Side-chain recognition between a nanobody and a response regulator receiver domain

The target is a response regulator receiver domain-containing protein from Chitinophaga, or possibly one domain of it: MPYRCAIVDDEPLAVELLSNYLGSIDRVELIMTTDKLQGVEQLISENKVDLILLDVNLKGVKRDSINLLLRKKNCHFIIVTAYPLSYIKDITIGPDHGYLAKPVSFTRFQQEVKKILGIQV

The starting binder is a nanobody (VHH): EVQLVESGGGLVQPGRSLTLSCAASGFTVEGALMGWYRQAPGKQRELVAAILGDRTMYADSVKGRFTISRDNAKNSIYLQMNSLRPEDTALYYCAAAIRRGSPFYWGQGTQVTVSS

Here is the predicted structure of the unmutated complex.
Amino acid sequence: MPYRCAIVDDEPLAVELLSNYLGSIDRVELIMTTDKLQGVEQLISENKVDLILLDVNLKGVKRDSINLLLRKKNCHFIIVTAYPLSYIKDITIGPDHGYLAKPVSFTRFQQEVKKILGIQV
Amino acid sequence: EVQLVESGGGLVQPGRSLTLSCAASGFTVEGALMGWYRQAPGKQRELVAAILGDRTMYADSVKGRFTISRDNAKNSIYLQMNSLRPEDTALYYCAAAIRRGSPFYWGQGTQVTVSS
């Protein structure tokens, strides 16, 4: 069964880029793209998602909501952001979370997704 | 059959300019996610620039120096590279994703070498 992935990002070109990068990983299926946390919160509660690519700079979204989301343990998260980790100190990022700096490179993306999902290369 | 053919690479001196071309066949570049990637020896393949519709995106290392463009009549994309630096030396690949979620198609690449 493929890992089910969602993208949370409000930049259309970033969404398209990430969508196509995911298409290059045989073990992963893109099931949702959204610019809102609500859609992925439902997927998490229903155990219908394995990996979320999350932009922490979503318009109109509070950092507390992002922090609550990142505490969920029944799926994996990769933070995708234009900022260095030192600039987003109010987001609590744990050792089990992935990180990708925008603009996301193809090779770095492949490595990070495979690492987070435990896929051997 | 989808094909991407890059051209325009070469040896140039630092500070000079070069234009790369990518001719596509088997699909229409209008509406496709198109991009330029590069890979230097011993390094990972990295995004240089991407274009989809009116939107463009650039790696920070090339912003203000490189420009991606699309010519729908010639079914081609271009990379205008100005103020070239030795660290821009790489094999440059054209890439295309024809629809959302599809894998990228890749060209064979064109070598750019920036050296005095």
């Amino acid at each position: 069964m493929p890992y089910r992935c969602a993208i949370v990002d409000d930049e259309p070109l970033a969404v398209e880029l990430l969508s196509n990068y995911l298409g290059s990983i045989d073990r992963v299926e893109l099931i949702m793209t959204t610019d809102k946390l609500q859609g992925v919160e439902q997927l998490i509660s229903e155990n219908k998602v394995d990996l979320i690519l999350l932009d922490v700079n979503l318009k109109g979204v509070k950092r507390d909501s992002i922090n609550l989301l990142l505490r969920k343990k029944n799926c994996h998260f990769i933070i995708v952001t234009a900022y260095p980790l030192s600039y987003i100190k109010d987001i609590t990022i744990g050792p089990d979370h992935g990180y990708l700096a925008k603009p996301v490179s193809f090779t770095r993306f492949q490595q990070e997704v495979k690492k987070i999902l435990g896929i051997q290369v | 059959e989808v094909q991407l053919v890059e051209s325009g690479g070469g040896l140039v001196q630092p500070g000079r300019s070069l234009t790369l071309s990518c001719a596509a066949s088997g699909f229409t570049v209008e509406g496709a996610l198109m991009g330029w990637y590069r890979q230097a020896p011993g390094k990972q393949r990295e995004l240089v620039a991407a274009i989809l519709g009116d939107r463009t995106m650039y790696a920070d290392s090339v912003k203000g120096r490189f420009t991606i463009s699309r010519d729908n009549a010639k079914n081609s994309i271009y990379l205008q590279m100005n103020s070239l630096r030795p660290e821009d030396t790489a094999l440059y690949y054209c890439a295309a994703a024809i629809r959302r979620g599809s894998p990228f198609y890749w060209g064979q690449g064109t070598q750019v070498t920036v050296s005095s």

The site centers on the target helix running from P12 to S24, together with T33 on a neighboring strand and the loop and helix from P103 to Q111. In the starting design, the binder's CDR1 and CDR2 cover the early turns of the first helix, around target L13, E16 and L17. CDR3 lies farther along, around target N20, while framework residues meet target Y21, F106 and T107.

Residues are numbered sequentially along each chain, not by an antibody scheme. Each trial is compared with the parent sequence, meaning the best design up to that point. All structures are modeled, and the effects on binding are estimates that no experiment has tested.

Trial 1. A59R has this predicted effect on binding: probable impairment. In the parent sequence, A59 of CDR2 only grazes target P103. The arginine variant cannot be placed with confidence, so its contacts offer no explanation, although a long cationic side chain may be hard to accommodate at this edge. A59 stays.

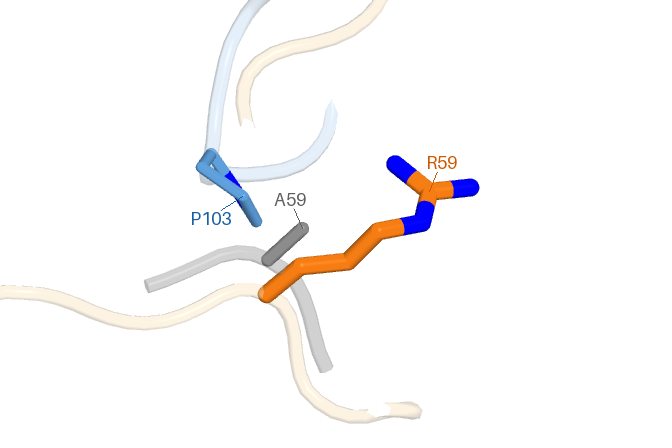
A59R beside target P103, with the old side chain in gray, the new one in orange and the target residue in blue. Throughout, dashed lines are the polar contacts of just the one model drawn; some don't hold up in repeat predictions, and the text doesn't count them.

Trial 2. Put simply, F104D is expected to make this binder stick to the target far less tightly. F104 in CDR3 rests against target L17, N20 and Y21, and the variant has no reliable modeled position. Aspartate presumably removes nonpolar surface and brings a charge that is costly to bury against leucine and tyrosine. The mutation is dropped.

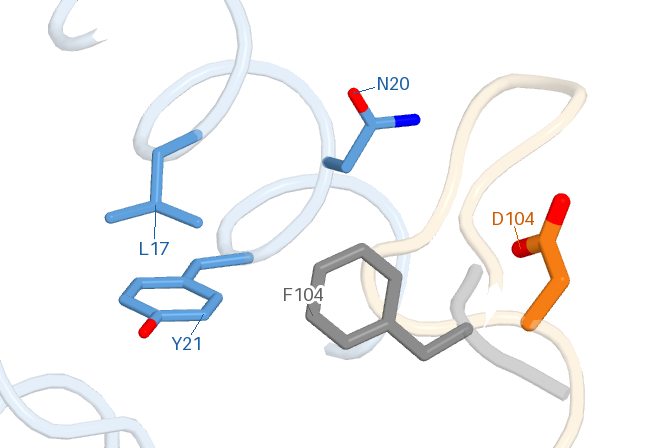
F104D with target L17, N20 and Y21, the variant superimposed on the parent's pose.

Trial 3. The computed outcome of R99Y with G101Y for engagement of the target is a loss. In the parent's CDR3, R99 makes a backbone hydrogen bond to target N20, and G101 skims target S19, N20 and G23. The variant's placement is uncertain. Two aromatic rings may crowd or reshape the loop, but their effects cannot be separated, and neither is kept.

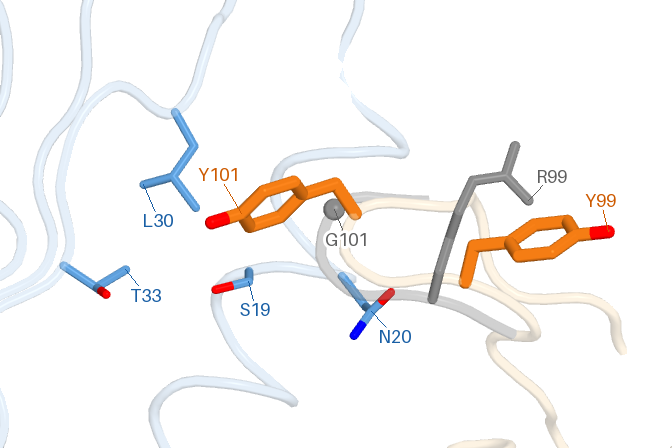
R99Y and G101Y with target S19, N20, L30 and T33.

Trial 4. Predicted affinity for the L33G, R100Q variant goes down sharply. L33 in CDR1 lies against target E16 and L17. R100 in CDR3 forms a salt bridge with target E16, touches S19 and hydrogen-bonds to T33. No dependable complex emerges for the variant. Glycine gives up a nonpolar side chain and glutamine gives up a charge, and either loss could matter. The parent sequence stands.

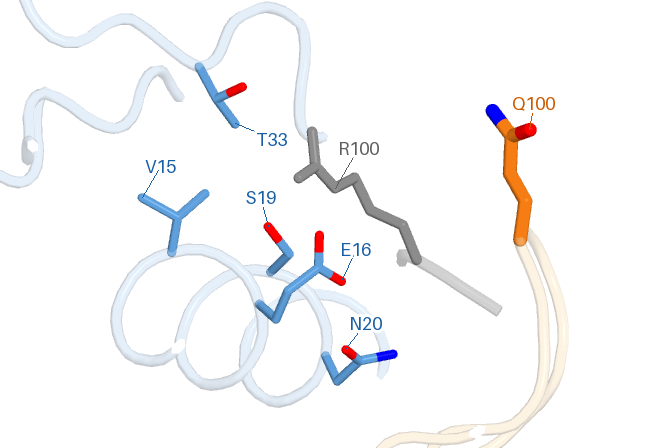
R100Q with target V15, E16, S19, N20 and T33, the variant superimposed on the parent's pose.

Trial 5. A59E, as modeled against the target: probably a wash. Glutamate brushes target P103 as lightly as alanine does. Since this CDR2 position tolerates glutamate but fares worse with arginine, the earlier penalty may reflect positive charge or extra length. Alanine is retained.

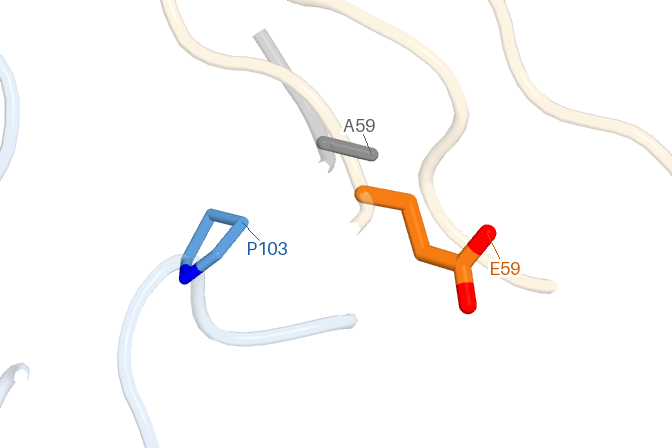
A59E beside target P103.

Trial 6. Put simply, A97G is predicted to make this binder hold the target more tightly. A97 in CDR3 presses on target N20, which glycine scarcely reaches. Elsewhere, binder L33 gains contact with target L13, and binder P103 with target S24. Binder M57 leaves target A14, and binder R99 and S102 lose their backbone hydrogen bonds to N20. This mixed exchange does not plainly explain the gain, though removing a methyl group may let the loop settle more comfortably on the helix. A97G enters the parent sequence.

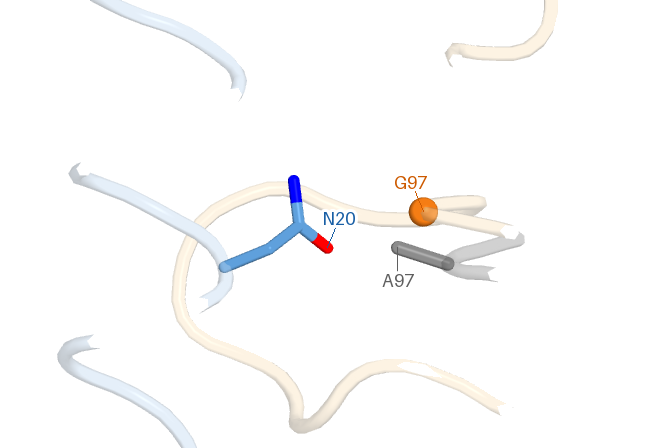
A97G beside target N20.

Trial 7. For engagement of the target, the modeled outcome of P103T is a loss. The binder's P103, in CDR3, sits against target G23 and S24, whereas threonine makes only glancing contact with N20 and S24. Binder L47 picks up the target's own P103, apparently without compensating. Proline probably supplies both a close fit and a restrained backbone, and it stays.

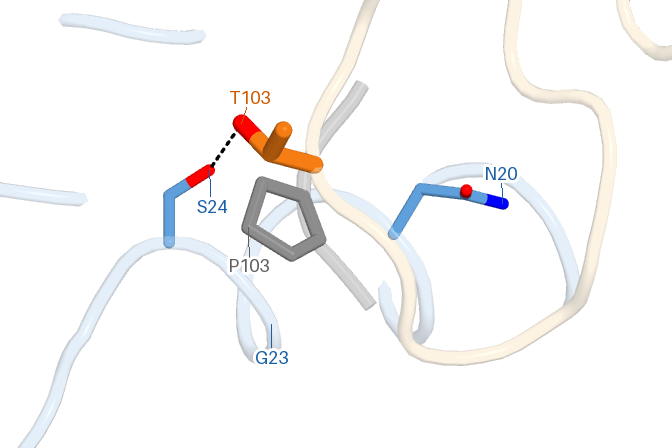
Binder mutation P103T with target N20, G23 and S24.

Trial 8. Predicted affinity for the L52R variant goes down. L52 in CDR2 contacts target L13 and E16. Arginine keeps E16 and adds a salt bridge to it, but abandons L13. Binder M57 gains target A14 and L17, and binder R99 recovers its backbone hydrogen bond to N20, while binder R100 comes away from S19. Covering L13 seems to be worth more than another ion pair with E16. The mutation is not carried forward.

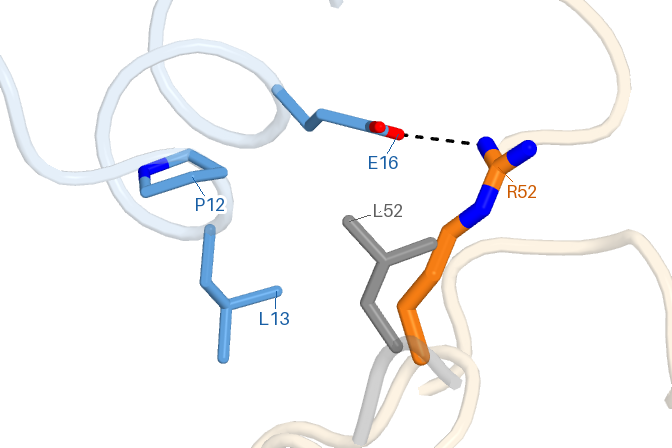
L52R with target P12, L13 and E16.

Trial 9. G31E has this predicted effect on binding: probably next to none. Neither glycine nor glutamate at this CDR1 position keeps a steady contact with the target, which is the likely reason that an added charge matters so little. The parent sequence keeps G31.

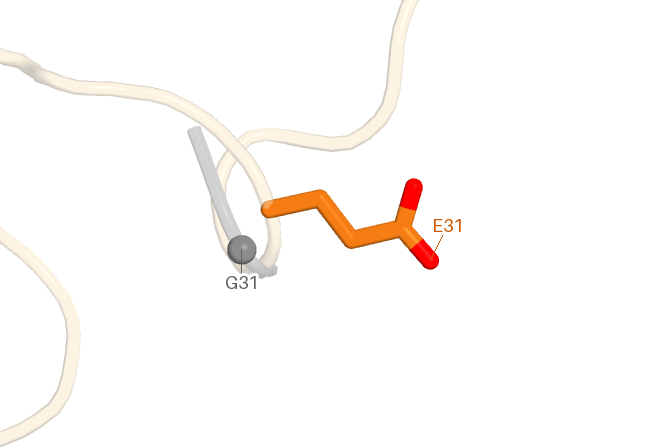
G31E, with no target residue near enough to be drawn.

Trial 10. In plain terms, R100N is expected to make this binder stick far less tightly. Asparagine is short and neutral, ill suited to replacing arginine's salt bridge with target E16 while also reaching S19 and T33. The variant has no trustworthy pose, so that explanation is an inference. The result suggests that R100Q could have contributed to the loss in trial 4, without clearing L33G. R100 stays.

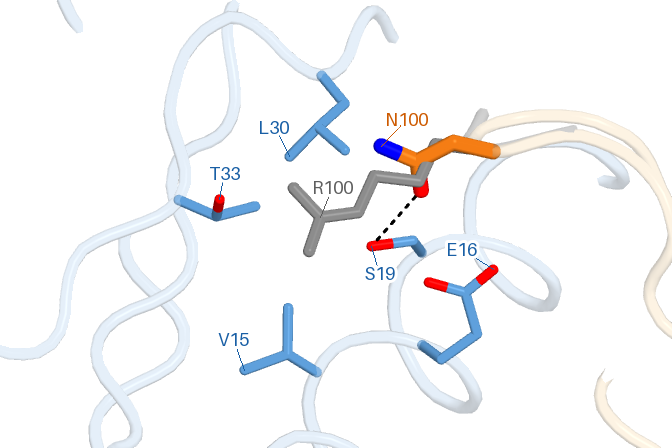
R100N with target V15, E16, S19, L30 and T33.

Trial 11. The computed outcome of S102H with F104T for engagement of the target is a large loss. In the parent's CDR3, S102 lightly touches target S19, N20 and G23, while F104 lies firmly on L17, N20 and Y21. How the variant would sit is unresolved. A small polar residue at 104 is a plausible cause, given F104D, but the histidine may share responsibility. Both mutations are dropped.

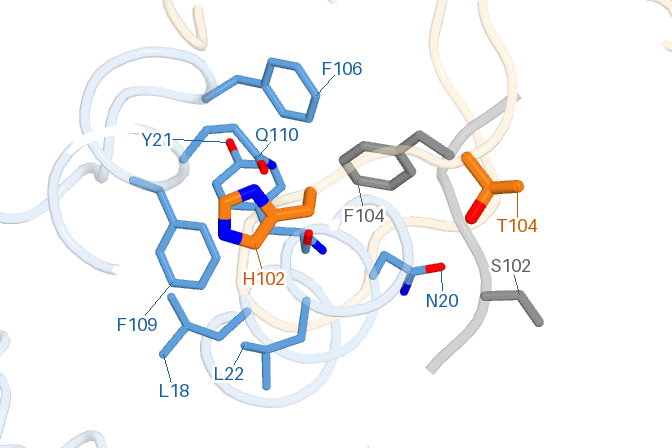
S102H and F104T with target residues including N20, Y21 and F106, the variant superimposed on the parent's pose.

Trial 12. Predicted affinity for the S102T variant stays about the same. Threonine keeps serine's faint contacts with target S19, N20 and G23. The hydroxyl is preserved, and the extra methyl group appears to meet neither a pocket nor an obstacle. Serine is retained.

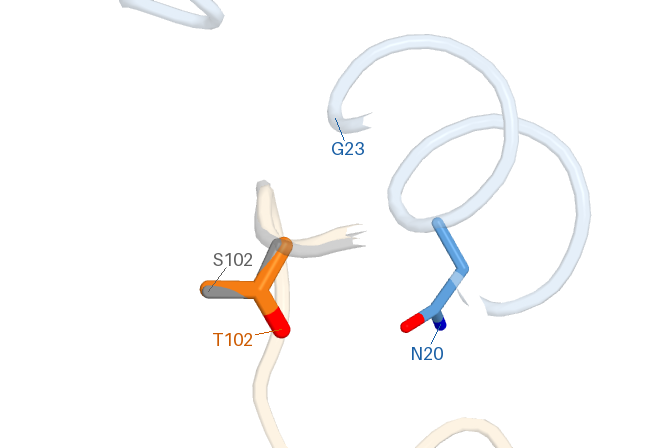
S102T with target N20 and G23.

Trial 13. L52Y, as modeled against the target: probable improvement. Tyrosine preserves leucine's contacts with target L13 and E16 and extends to P12. Binder R55 regains a contact with L13 seen in the starting design, while binder Q44 loses its hydrogen bond to target Q111. A broad, uncharged ring plausibly covers the first turns of the helix better than either leucine or arginine, and aromatic faces often pair well with proline. L52Y joins A97G in the parent sequence.

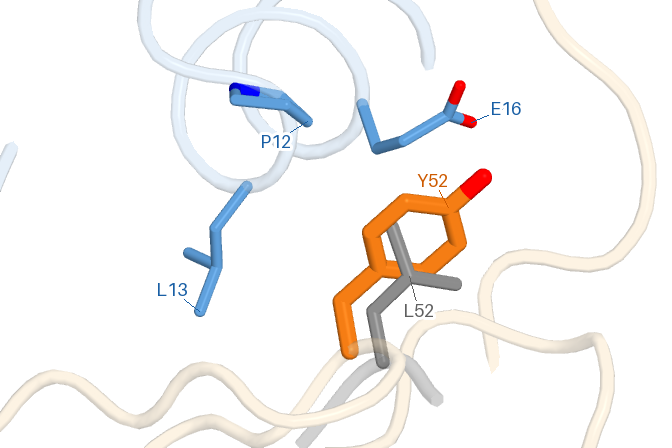
L52Y with target P12, L13 and E16.

Trial 14. Put simply, Y52D is predicted to loosen this binder's hold greatly. Y52 spans target P12, L13 and E16, and the aspartate variant finds no convincing placement. Aspartate offers little surface for the two nonpolar residues and would put a negative charge near E16, so poorer packing and repulsion are both likely. Y52 stays.

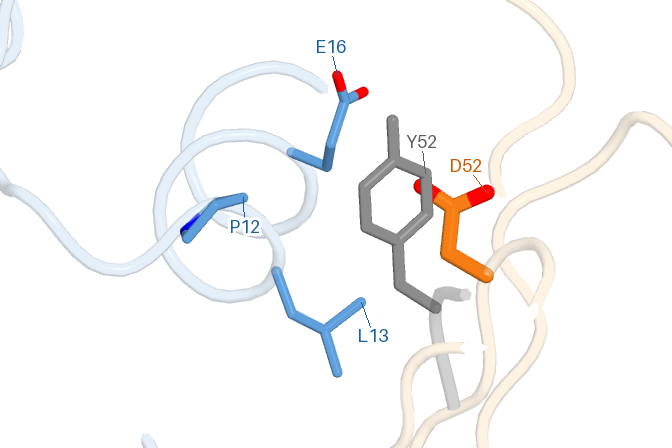
Y52D with target P12, L13 and E16.

Trial 15. For engagement of the target, the modeled outcome of M57A with F104L is a large improvement. In CDR2, alanine keeps methionine's contact with target L13 but gives up target P103. In CDR3, leucine keeps target N20 and Y21 and exchanges L17 for F106. Binder Y37 and A50 gain packing against target F106 and L13 respectively, and binder R45 adds a backbone hydrogen bond to target S105. Binder R100 loses its packing against E16, and binder G101 loses a main-chain hydrogen bond with S19. Two smaller nonpolar side chains may let the surfaces seat more closely, but neither mutation can be credited alone. Both enter the parent sequence.

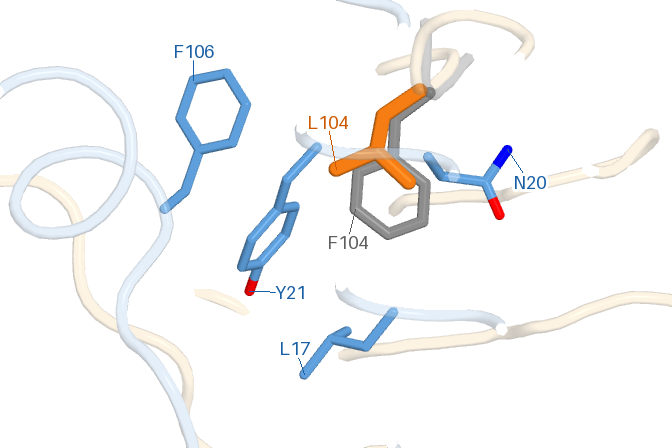
F104L with target L17, N20, Y21 and F106.

Trial 16. Predicted affinity for the R55I, G97T variant falls steeply. R55 in CDR2 lies along target P12 and L13, and G97 is just within reach of target N20. The variant yields no secure model of the complex. Since glycine ranks above alanine at 97, a branched threonine may crowd N20, although isoleucine at 55 could also be at fault. Neither is adopted.

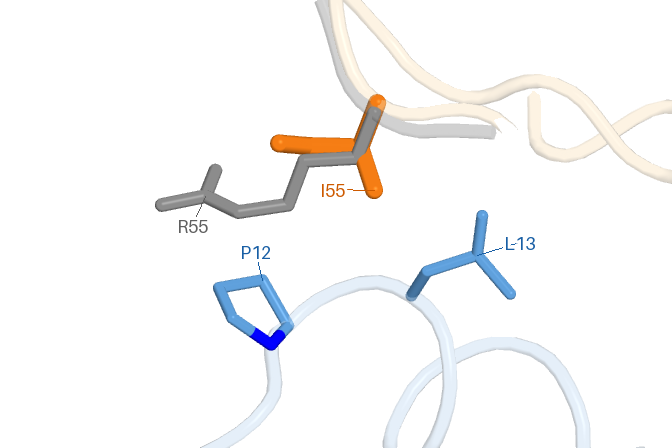
R55I with target P12 and L13, the variant superimposed on the parent's pose.

Trial 17. L104Y has this predicted effect on binding: probable severe impairment. Leucine nestles against target N20, Y21 and F106. With tyrosine the binder shifts, and residue 104 meets target E11 and L13 instead. Binder Y37 loses F106, and binder R45 loses its backbone hydrogen bonds to target S105 and T107. The original niche, which accepts phenylalanine in earlier designs, may not accommodate a ring lengthened by a polar hydroxyl. L104 stays.

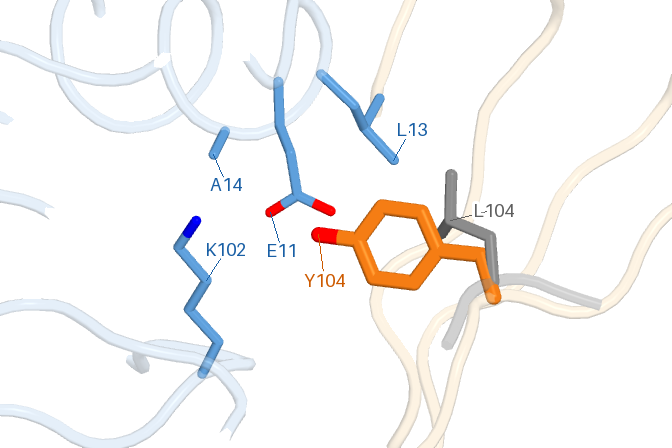
L104Y with target E11, L13, A14 and K102, the parent superimposed on the variant's pose.

The best design of the series is that of trial 15, which carries L52Y, M57A, A97G and F104L. Its interface is modeled with confidence, and its predicted binding is far better than that of the starting design.

Its sequence is: EVQLVESGGGLVQPGRSLTLSCAASGFTVEGALMGWYRQAPGKQRELVAAIYGDRTAYADSVKGRFTISRDNAKNSIYLQMNSLRPEDTALYYCAAGIRRGSPLYWGQGTQVTVSS

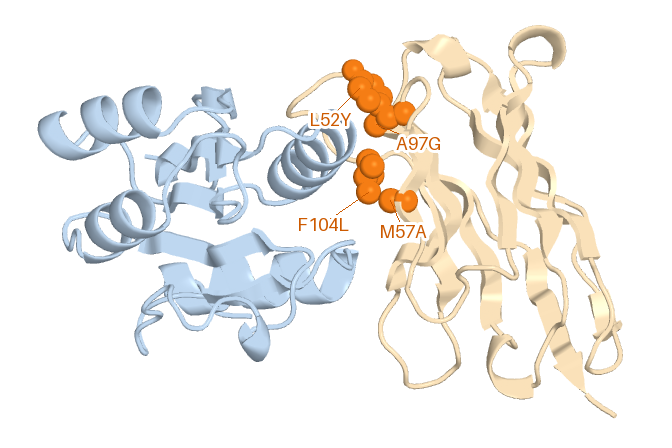
The whole final complex, with the target in pale blue, the binder in pale orange and the side chains that differ from the start as orange spheres.

The predictions favor a binder that covers the target's nonpolar patches closely and offers a long cationic side chain to E16. Three binder positions stand out. At 52, an uncharged aromatic ring does best, spanning target P12, L13 and E16. At 100, arginine pairs with target E16 and reaches S19, L30 and T33. At 104, a hydrophobic side chain faces target N20, Y21 and F106, and the best result comes from leucine there together with alanine at 57.

Around these, the predictions favor glycine at binder position 97 and proline at 103. Binder L33, Y37, Q44, R45, R55 and W106 supply further contacts, although none is varied on its own. Glutamate at 31 or 59 and threonine at 102 are tolerated without evident benefit.

The computed rankings argue against arginine and especially aspartate at binder position 52, a short neutral residue at 100, a charged or hydroxyl-bearing side chain at 104, and arginine at 59. They also disfavor tyrosines at 99 and 101 together, and isoleucine at 55 combined with threonine at 97. On this target, a new salt bridge or a larger side chain is not expected to help if it costs the nonpolar fit along the helix.